# Designing a minibinder against a SET domain-containing protein

The target is a SET domain-containing protein from Hyphomicrobiales.

Target sequence: MMLVPTYLDKSAIHGIGIFASDFIPKGTRVWQFTPDFDQVFPDAALASLPAVQRDPILFYGYIEPGIDGIVLCCDNARHFNFSEDPNCGSGDHVLLGYISTFALRDIAAGEEMTYAVEEDADADRKLGLG

Starting binder sequence: MTDLERLRAARSLADAKRLLVRIYRKYRGAYNFAIEYGRDAESVDDVVAAYQDIVRKYGDPDDPDDRPGFPGLLQ

Folding the sequences together gives this model.
């Protein structure tokens, strides 16, 4: 779940983005995976859903290394856009990066909050290429 | 070249699939669709059709005024 105040607005990156309501100092934990609120949808669970139910999960969800499936954030965090110059990420907590997200630098009020574009090491396997 | 032109010019099915997911890597939700449709593609033409379907649903990454996003909130 988000741990700092945010709001939704039109993103310059694409679609809807999340924006800092207030100044966020570098190193602040801005998001944490929260069991019973943030949900993991295994591939088998997604395959059993009709498209009207599956497609929003695919759209808002994200892939997490070491998880077979889609993670769906329960709150504004589902609108985190990727950026090549992100202001949020794992920082010095690489193993904890599967659990939490931190401010990589000071974030101004009204600044869009973004996460790093992550490599999908399994992309070829998922595509049936290896 | 546009991304559609690059996909049509792909020299193999494997190259077309890889290009499809690279186009959408930075667009969080569209990437999940690119993987799903790319997996099921059996030809370069199938990959092109998948790209065009994603563009229809979520926007055209080659058009700065039609960037991929959540279509229901931008109407």
């Amino acid at each position: 779940m988000m741990l700092v105040p945010t709001y939704l607005d039109k993103s310059a990156i694409h679609g809807i983005g999340i924006f800092a309501s207030d100044f966020i100092p570098k190193g602040t934990r801005v998001w944490q995976f929260t069991p019973d609120f943030d949900q993991v949808f295994p591939d088998a669970a997604l395959a059993s859903l009709p498209a009207v139910q599956r497609d929003p999960i695919l759209f808002y969800g994200y892939i997490e290394p070491g998880i077979d499936g889609i993670v769906l954030c329960c709150d504004n965090a589902r609108h985190f856009n990727f950026s090549e110059d992100p202001n949020c990420g794992s920082g010095d907590h690489v193993l904890l990066g599967y659990i939490s997200t931190f401010a990589l630098r000071d974030i101004a009020a009204g600044e869009e909050m973004t996460y790093a574009v992550e490599e999908d090491a399994d992309a070829d396997r998922k595509l049936g290429l290896g | 070249m546009t991304d559609l032109e690059r996909l049509r010019a792909a020299r193999s099915l494997a190259d077309a699939k890889r290009l499809l997911v690279r186009i959408y890597r930075k667009y969080r939700g569209a990437y999940n669709f690119a993987i799903e449709y790319g997996r099921d593609a059996e030809s370069v033409d199938d990959v092109v059709a998948a790209y065009q379907d994603i563009v229809r649903k979520y926007g055209d990454p080659d058009d700065p005024d039609d960037r991929p996003g959540f279509p229901g909130l931008l109407q």

All structures and binding outcomes here are computed predictions, not measurements.

## The contact with target F59

Step 1 makes the binder substitution Y58F, and predicted binding is better than that of the starting design. Both rings rest against target F59 from helix 4, so removing the hydroxyl may suit this nonpolar contact. Y58F is carried forward into the baseline, the best design so far.

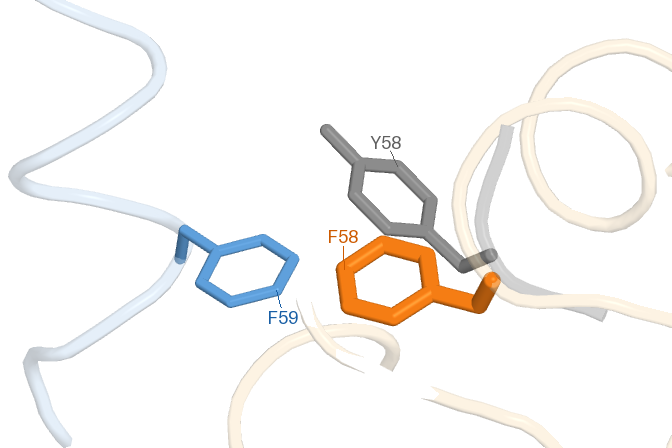
Binder Y58F beside target F59, with the old side chain gray, the new one orange and the target residue blue. In every panel, a dashed line is a polar contact in that particular model; only those that persist from model to model count as bonds in the text.

## Helices 2 and 3 and the flanking loops

In step 2, the K17Q variant is predicted to bind as well as the baseline. Glutamine keeps this helix 2 position against target L127 and L129 but loses the hydrogen bond to the L127 backbone, which therefore seems dispensable. The baseline stays as it is.

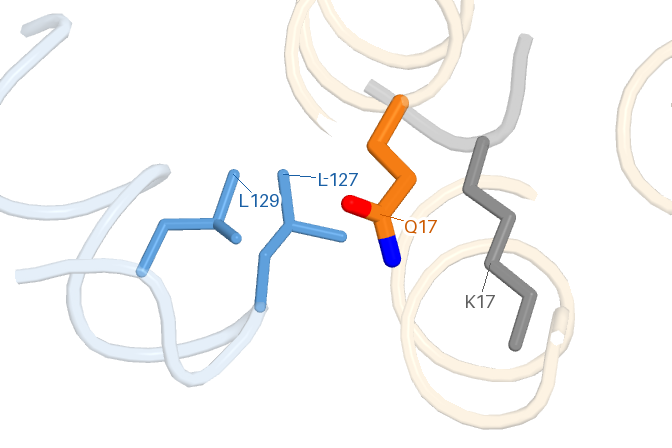
Binder K17Q with target L127 and L129.

Step 3 combines R18H, R25N and P71I, a predicted regression from the baseline. Binder H18 trades a salt bridge with target D124 for a hydrogen bond. In the binder's loops, N25 loses the hydrogen bond to the target E118 backbone, and position 71 shifts from target F59 to G15. Removing arginines near acidic residues may be the cost.

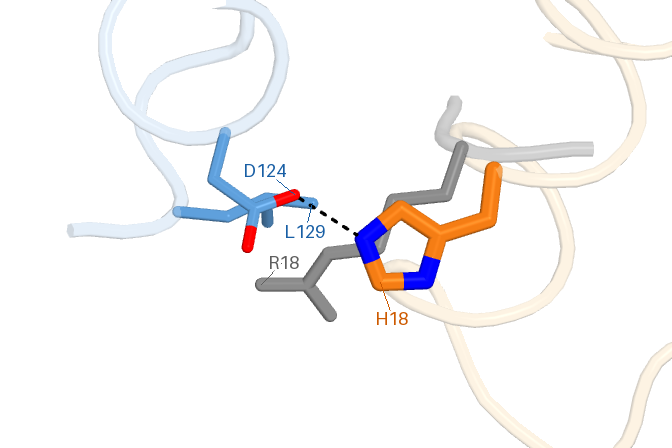
Binder R18H with target D124 and L129.

After R18L, Y27E and R28L in step 4, predicted binding is far worse than the baseline's. The variant cannot be placed reliably, so its contacts are unknown. In the baseline, binder R18 pairs with target D124, binder Y27 lies against target H14, and binder R28 hydrogen-bonds to the backbone of target A77 and F80. Leucine cannot supply either arginine's polar bonds, which may contribute.

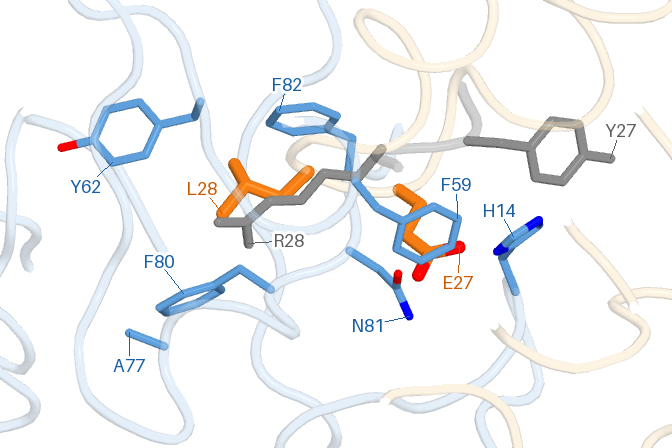
Binder R28L and Y27E with target residues including H14, A77, F80 and F82.

Step 5's variant, with E36I, G38M and L74W, is a weaker predicted binder than the baseline. On helix 3, I36 adds contact with target I63 and M38 settles against target L127, while loop position 74 leaves target I16 for D55 and P56. Binder K17 loses its hold on target L127 and L129, so the added bulk may displace existing contacts.

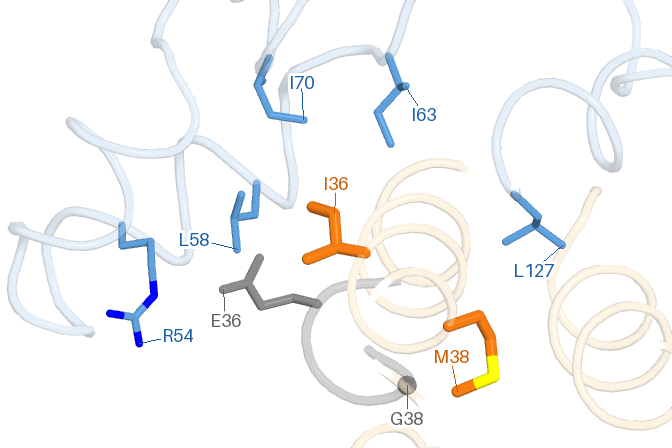
Binder E36I and G38M with target residues including L58, I63 and L127.

Step 6 introduces A14E, R18A and L74K, a large predicted regression. Binder E14 still meets target L129, but A18 loses the salt bridge to target D124 and K74 lets go of target I16. The lost pairing and the new charges at nonpolar contacts could both matter.

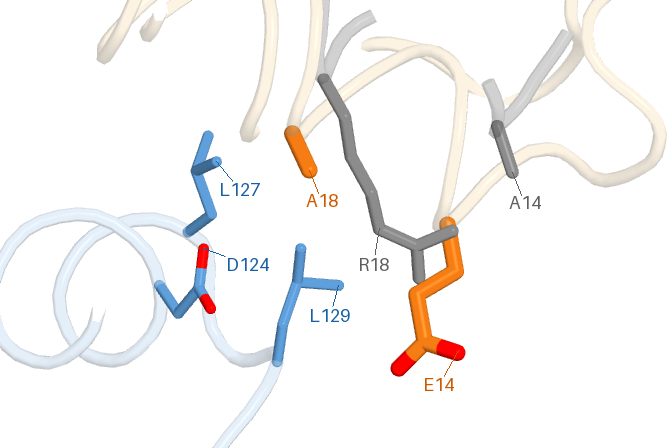
Binder R18A and A14E with target D124, L127 and L129.

With R18F, N32I and E36Y in step 7, modelled binding is worse than the baseline's. Binder F18 touches target D124 without a salt bridge, and I32 on helix 3 cannot make asparagine's hydrogen bonds to the backbone of target L58 and G61. Binder Y36 reaches target L46, apparently without making up for these losses.

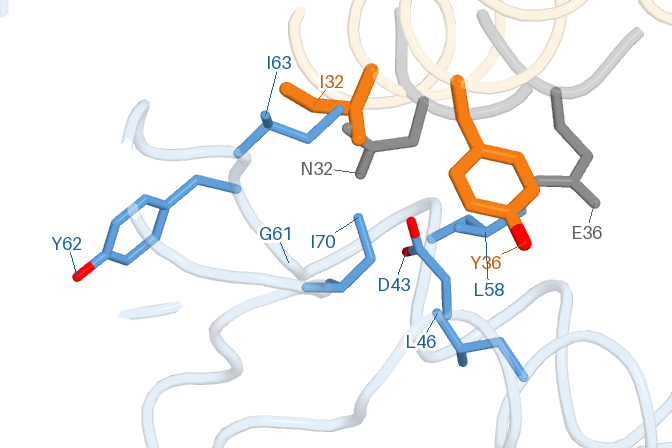
Binder N32I and E36Y with target residues including L46, L58 and G61.

The E36A variant of step 8 is computed to be equivalent to the baseline and is not kept. Glutamate leans on target L58, whereas alanine only grazes L58 and I63, suggesting that the longer, charged side chain adds little.

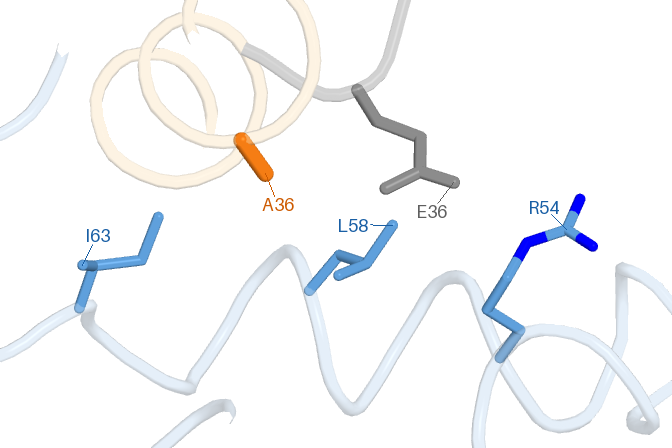
Binder E36A with target R54, L58 and I63.

Step 9 tries K26E in the loop before helix 3, with no predicted change from the baseline. Lysine only skims the target, while E26 hydrogen-bonds to target H14 through its own backbone and to the backbone of target E84. Repulsion from the E84 side chain may cancel those gains, and the substitution is dropped.

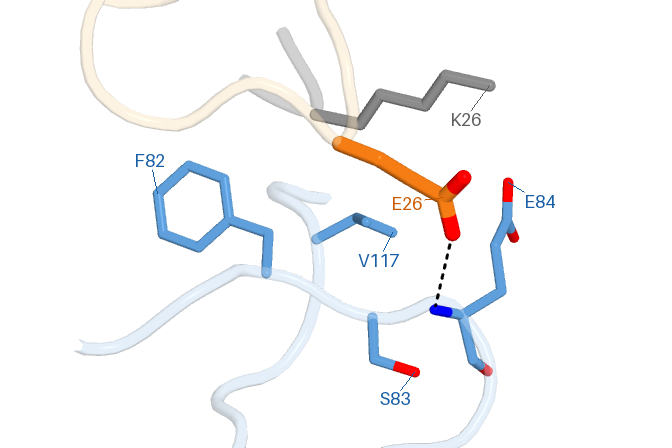
Binder K26E with target F82, S83, E84 and V117.

## The C-terminal loop and the helices before it

Step 10 brings together K17Q, E36A and L73E, and predicted binding is better than the baseline's. Binder Q17 stays against target L127 and L129, and A36 touches target L58. Where binder L73 only brushes target F59, E73 lies against target I16 and Y60, hydrogen-bonding to Y60 and the I16 backbone. K17Q and E36A are each neutral alone, so this polar anchoring is the likeliest explanation, though L73E is not tested by itself. All three join Y58F in the baseline.

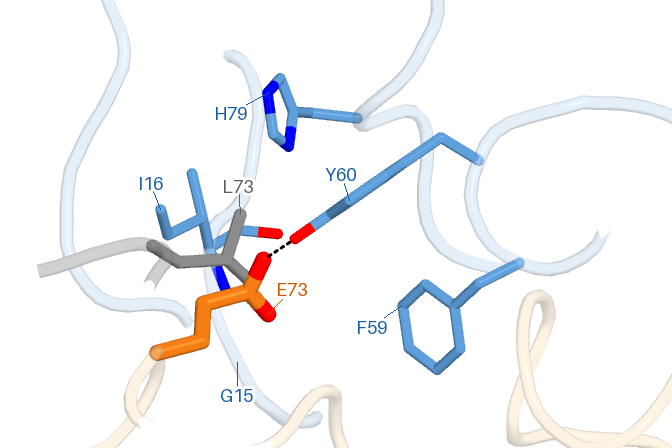
Binder L73E with target residues including I16, F59 and Y60.

In step 11, the variant carrying Q52R, D62E and G69I is predicted to match the new baseline and is not adopted. Binder positions 52, on helix 4, and 62, in the following loop, make no lasting target contact before or after. Loop position 69 only grazes target F59 as either residue.

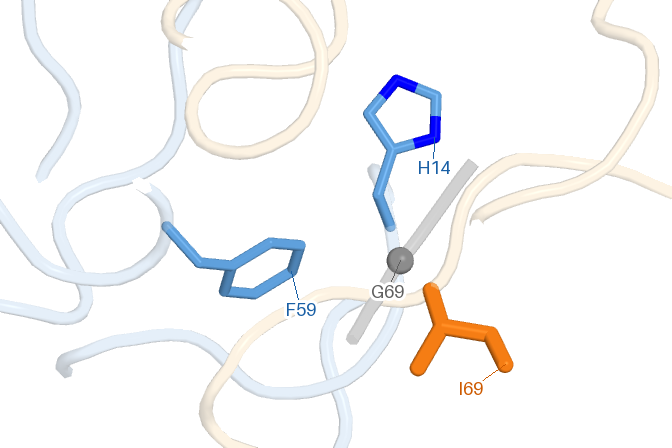
Binder G69I with target H14 and F59.

Step 12 takes G69I alone, a predicted regression from the baseline. Its contact with target F59 remains marginal, while binder F70 loses target P56 and binder E73 loses its side-on contact with target I16 and its hydrogen bond to Y60. A branched residue replacing flexible glycine may reshape the loop, although the same substitution carries no net cost alongside its partners in step 11.

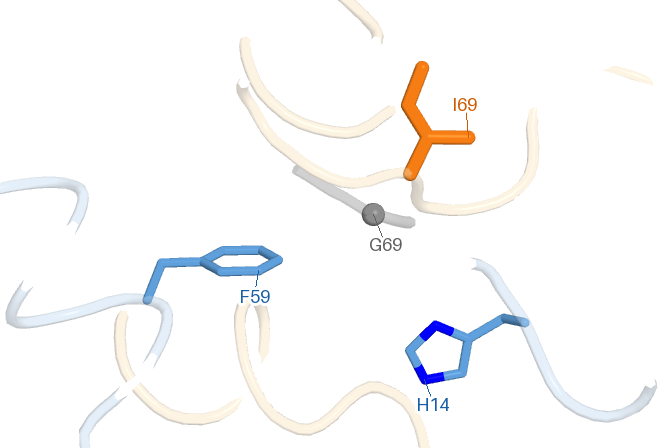
Binder G69I on its own, with target H14 and F59.

After G38L, R67P and G69I in step 13, expected binding is on par with the baseline, which is retained. Binder L38 gains firmer contact with target L127, P67 gives up a faint touch on target I13, and I69 stays peripheral. Binder N32 shifts away from target L58 toward G61 and Y62, so gains and losses may balance.

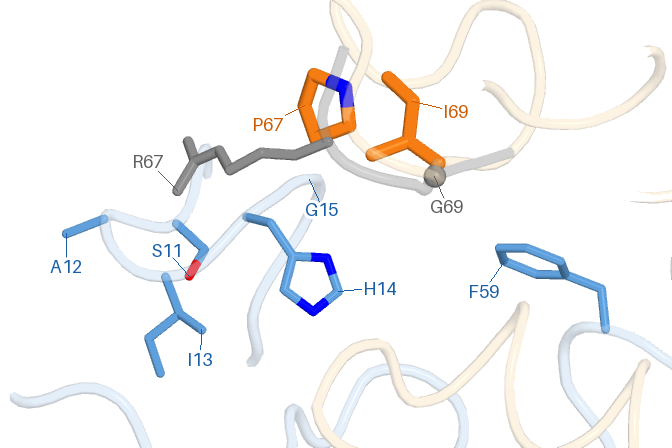
Binder G69I and R67P with target residues including I13, H14, G15 and F59.

## The ends of helix 3 and the interface periphery

The R39L variant of step 14 is a far weaker predicted binder than the baseline. Binder R39, on helix 3, forms a salt bridge with target D43 and rests against L127. With leucine there, no reliable bound arrangement emerges. This lone substitution suggests that arginine's charge or reach matters here.

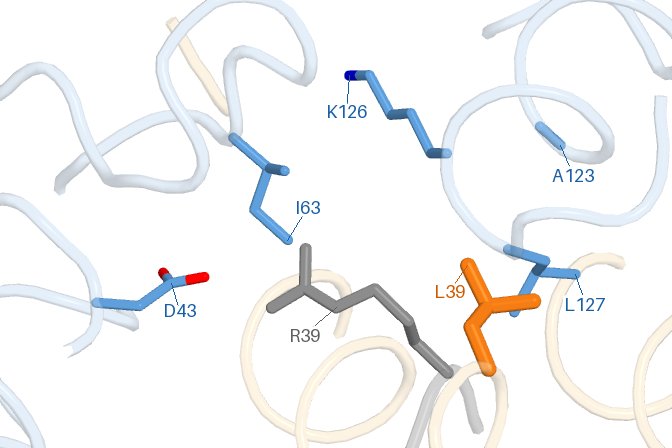
Binder R39L laid onto the earlier design's pose, with target residues including D43, K126 and L127.

Step 15 makes Y24L, Q52R and G69I, a predicted regression. None of the new side chains, including L24 on helix 2, holds a target contact, so direct contacts do not explain the result. Elsewhere, binder A36 slips off target L58 and binder E73 no longer rests against target I16, hinting at an indirect effect.

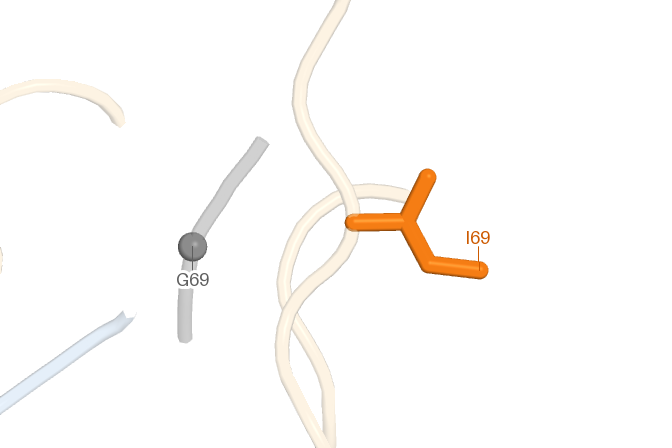
Binder G69I, with the old binder laid onto the new pose and no target residue close enough to draw.

With G69R in step 16, predicted binding is level with the baseline, and glycine is kept. Arginine, like glycine, only brushes target F59. Binder F70 and E73 lose the same contacts as in step 12, but F70 now finds target G15 and I16, which may compensate.

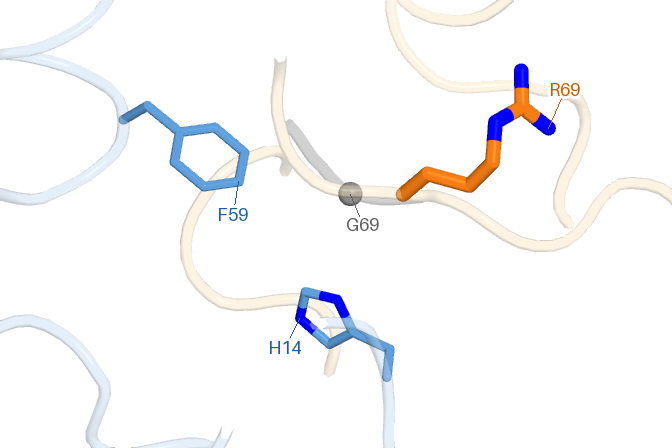
Binder G69R with target H14 and F59.

Step 17's variant, with R22N, R28H and F58H, is modelled as a weaker binder than the baseline. Binder N22 on helix 2 loses the salt bridge to target D120, and H58 scarcely reaches target F59. Binder H28 stays against target F82 but hydrogen-bonds to the backbone of target G61 instead of R78. Any of these changes could contribute.

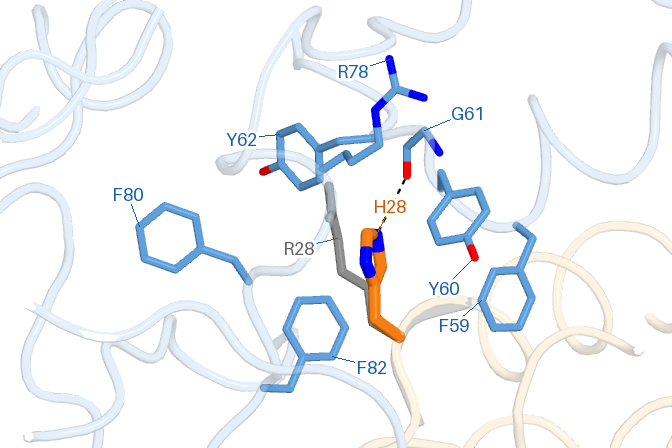
Binder R28H with target residues including G61, R78 and F82.

Step 18 introduces K26D, G29M and R67V, a predicted setback from the baseline. Binder D26 remains marginal, V67 loses a faint contact with target I13, and M29 on helix 3 presses against target F59. Nearby, binder N32 loses its contact and hydrogen bond with target L58, so methionine may crowd this part of the helix.

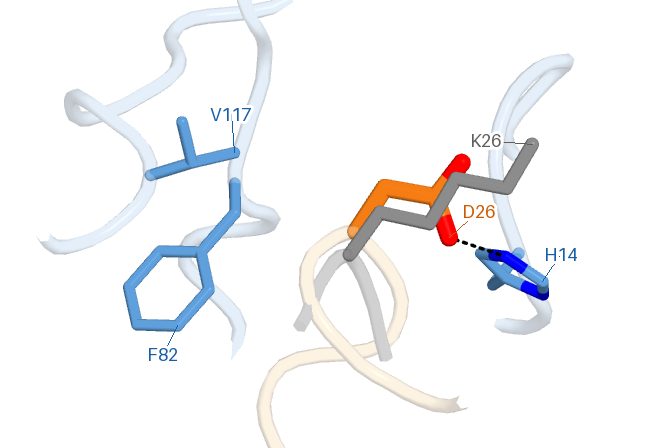
Binder K26D with target H14, F82 and V117.

After R6Q, Q52R and D62E in step 19, predicted binding is better than the baseline's. None of these positions, including 6 on helix 1, steadily touches the target before or after, so their own contacts offer no explanation. Elsewhere, binder R28 gains hydrogen bonds to the backbone of target Y60 and G61, and binder I35 meets target A123, while binder R39 loses its salt bridge to target D43. The effect is presumably indirect and cannot be assigned to one substitution. All three are kept.

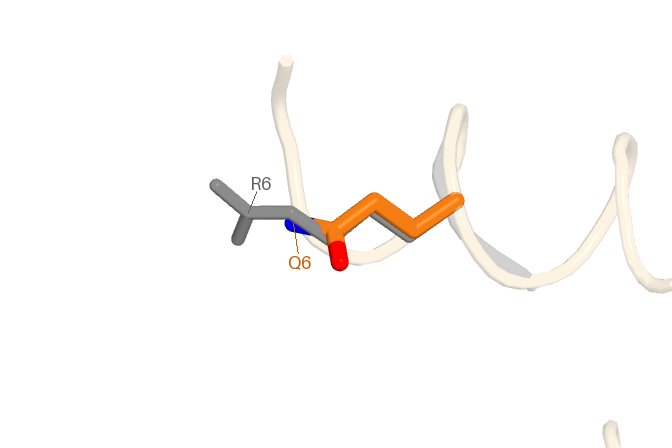
Binder R6Q, with no target residue close enough to draw.

## The whole interface

The best design overall comes from step 19. It carries R6Q, K17Q, E36A, Q52R, Y58F, D62E and L73E, and is predicted to bind far better than the starting design.

Final binder sequence: MTDLEQLRAARSLADAQRLLVRIYRKYRGAYNFAIAYGRDAESVDDVVAAYRDIVRKFGDPEDPDDRPGFPGELQ

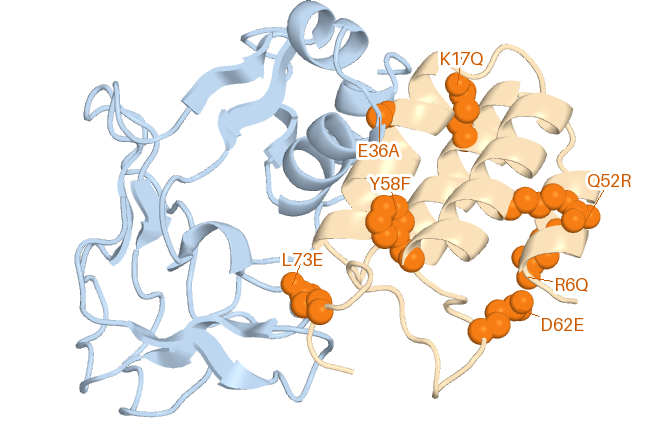
The final complex, with the target pale blue, the binder pale orange and side chains that differ from the start as orange spheres.

The predictions favor binder arginines at 18, 22 and 25, facing the acidic target stretch of E118, D120 and D124. On helix 3 they favor hydrogen-bond donors at R28 and N32, which together engage the target backbone from L58 to G61 and at R78 and F80. Variants replacing any of these five fare worse, though always with other substitutions present. Arginine is strongly preferred to leucine at binder position 39, even though the final design does without its salt bridge to target D43.

Nonpolar contacts complete the modelled interface. Binder A14, V21 and I35 cover target L127 and L129 between them. The rings of binder F33, F58 and F70 gather around target F59, with phenylalanine preferred to tyrosine at 58, while binder Y27 and Y31 meet target H14 and F82. Glutamate appears to suit binder position 73, beside target I16 and Y60, and positions 17 and 36 tolerate losing their charge.

The predictions argue against trading the polar anchors for hydrophobic side chains, and against isoleucine at binder position 69 on its own. Extra bulk at binder positions 29, 36 and 38 brings no predicted gain in the combinations tried, where new contacts come with the loss of existing ones.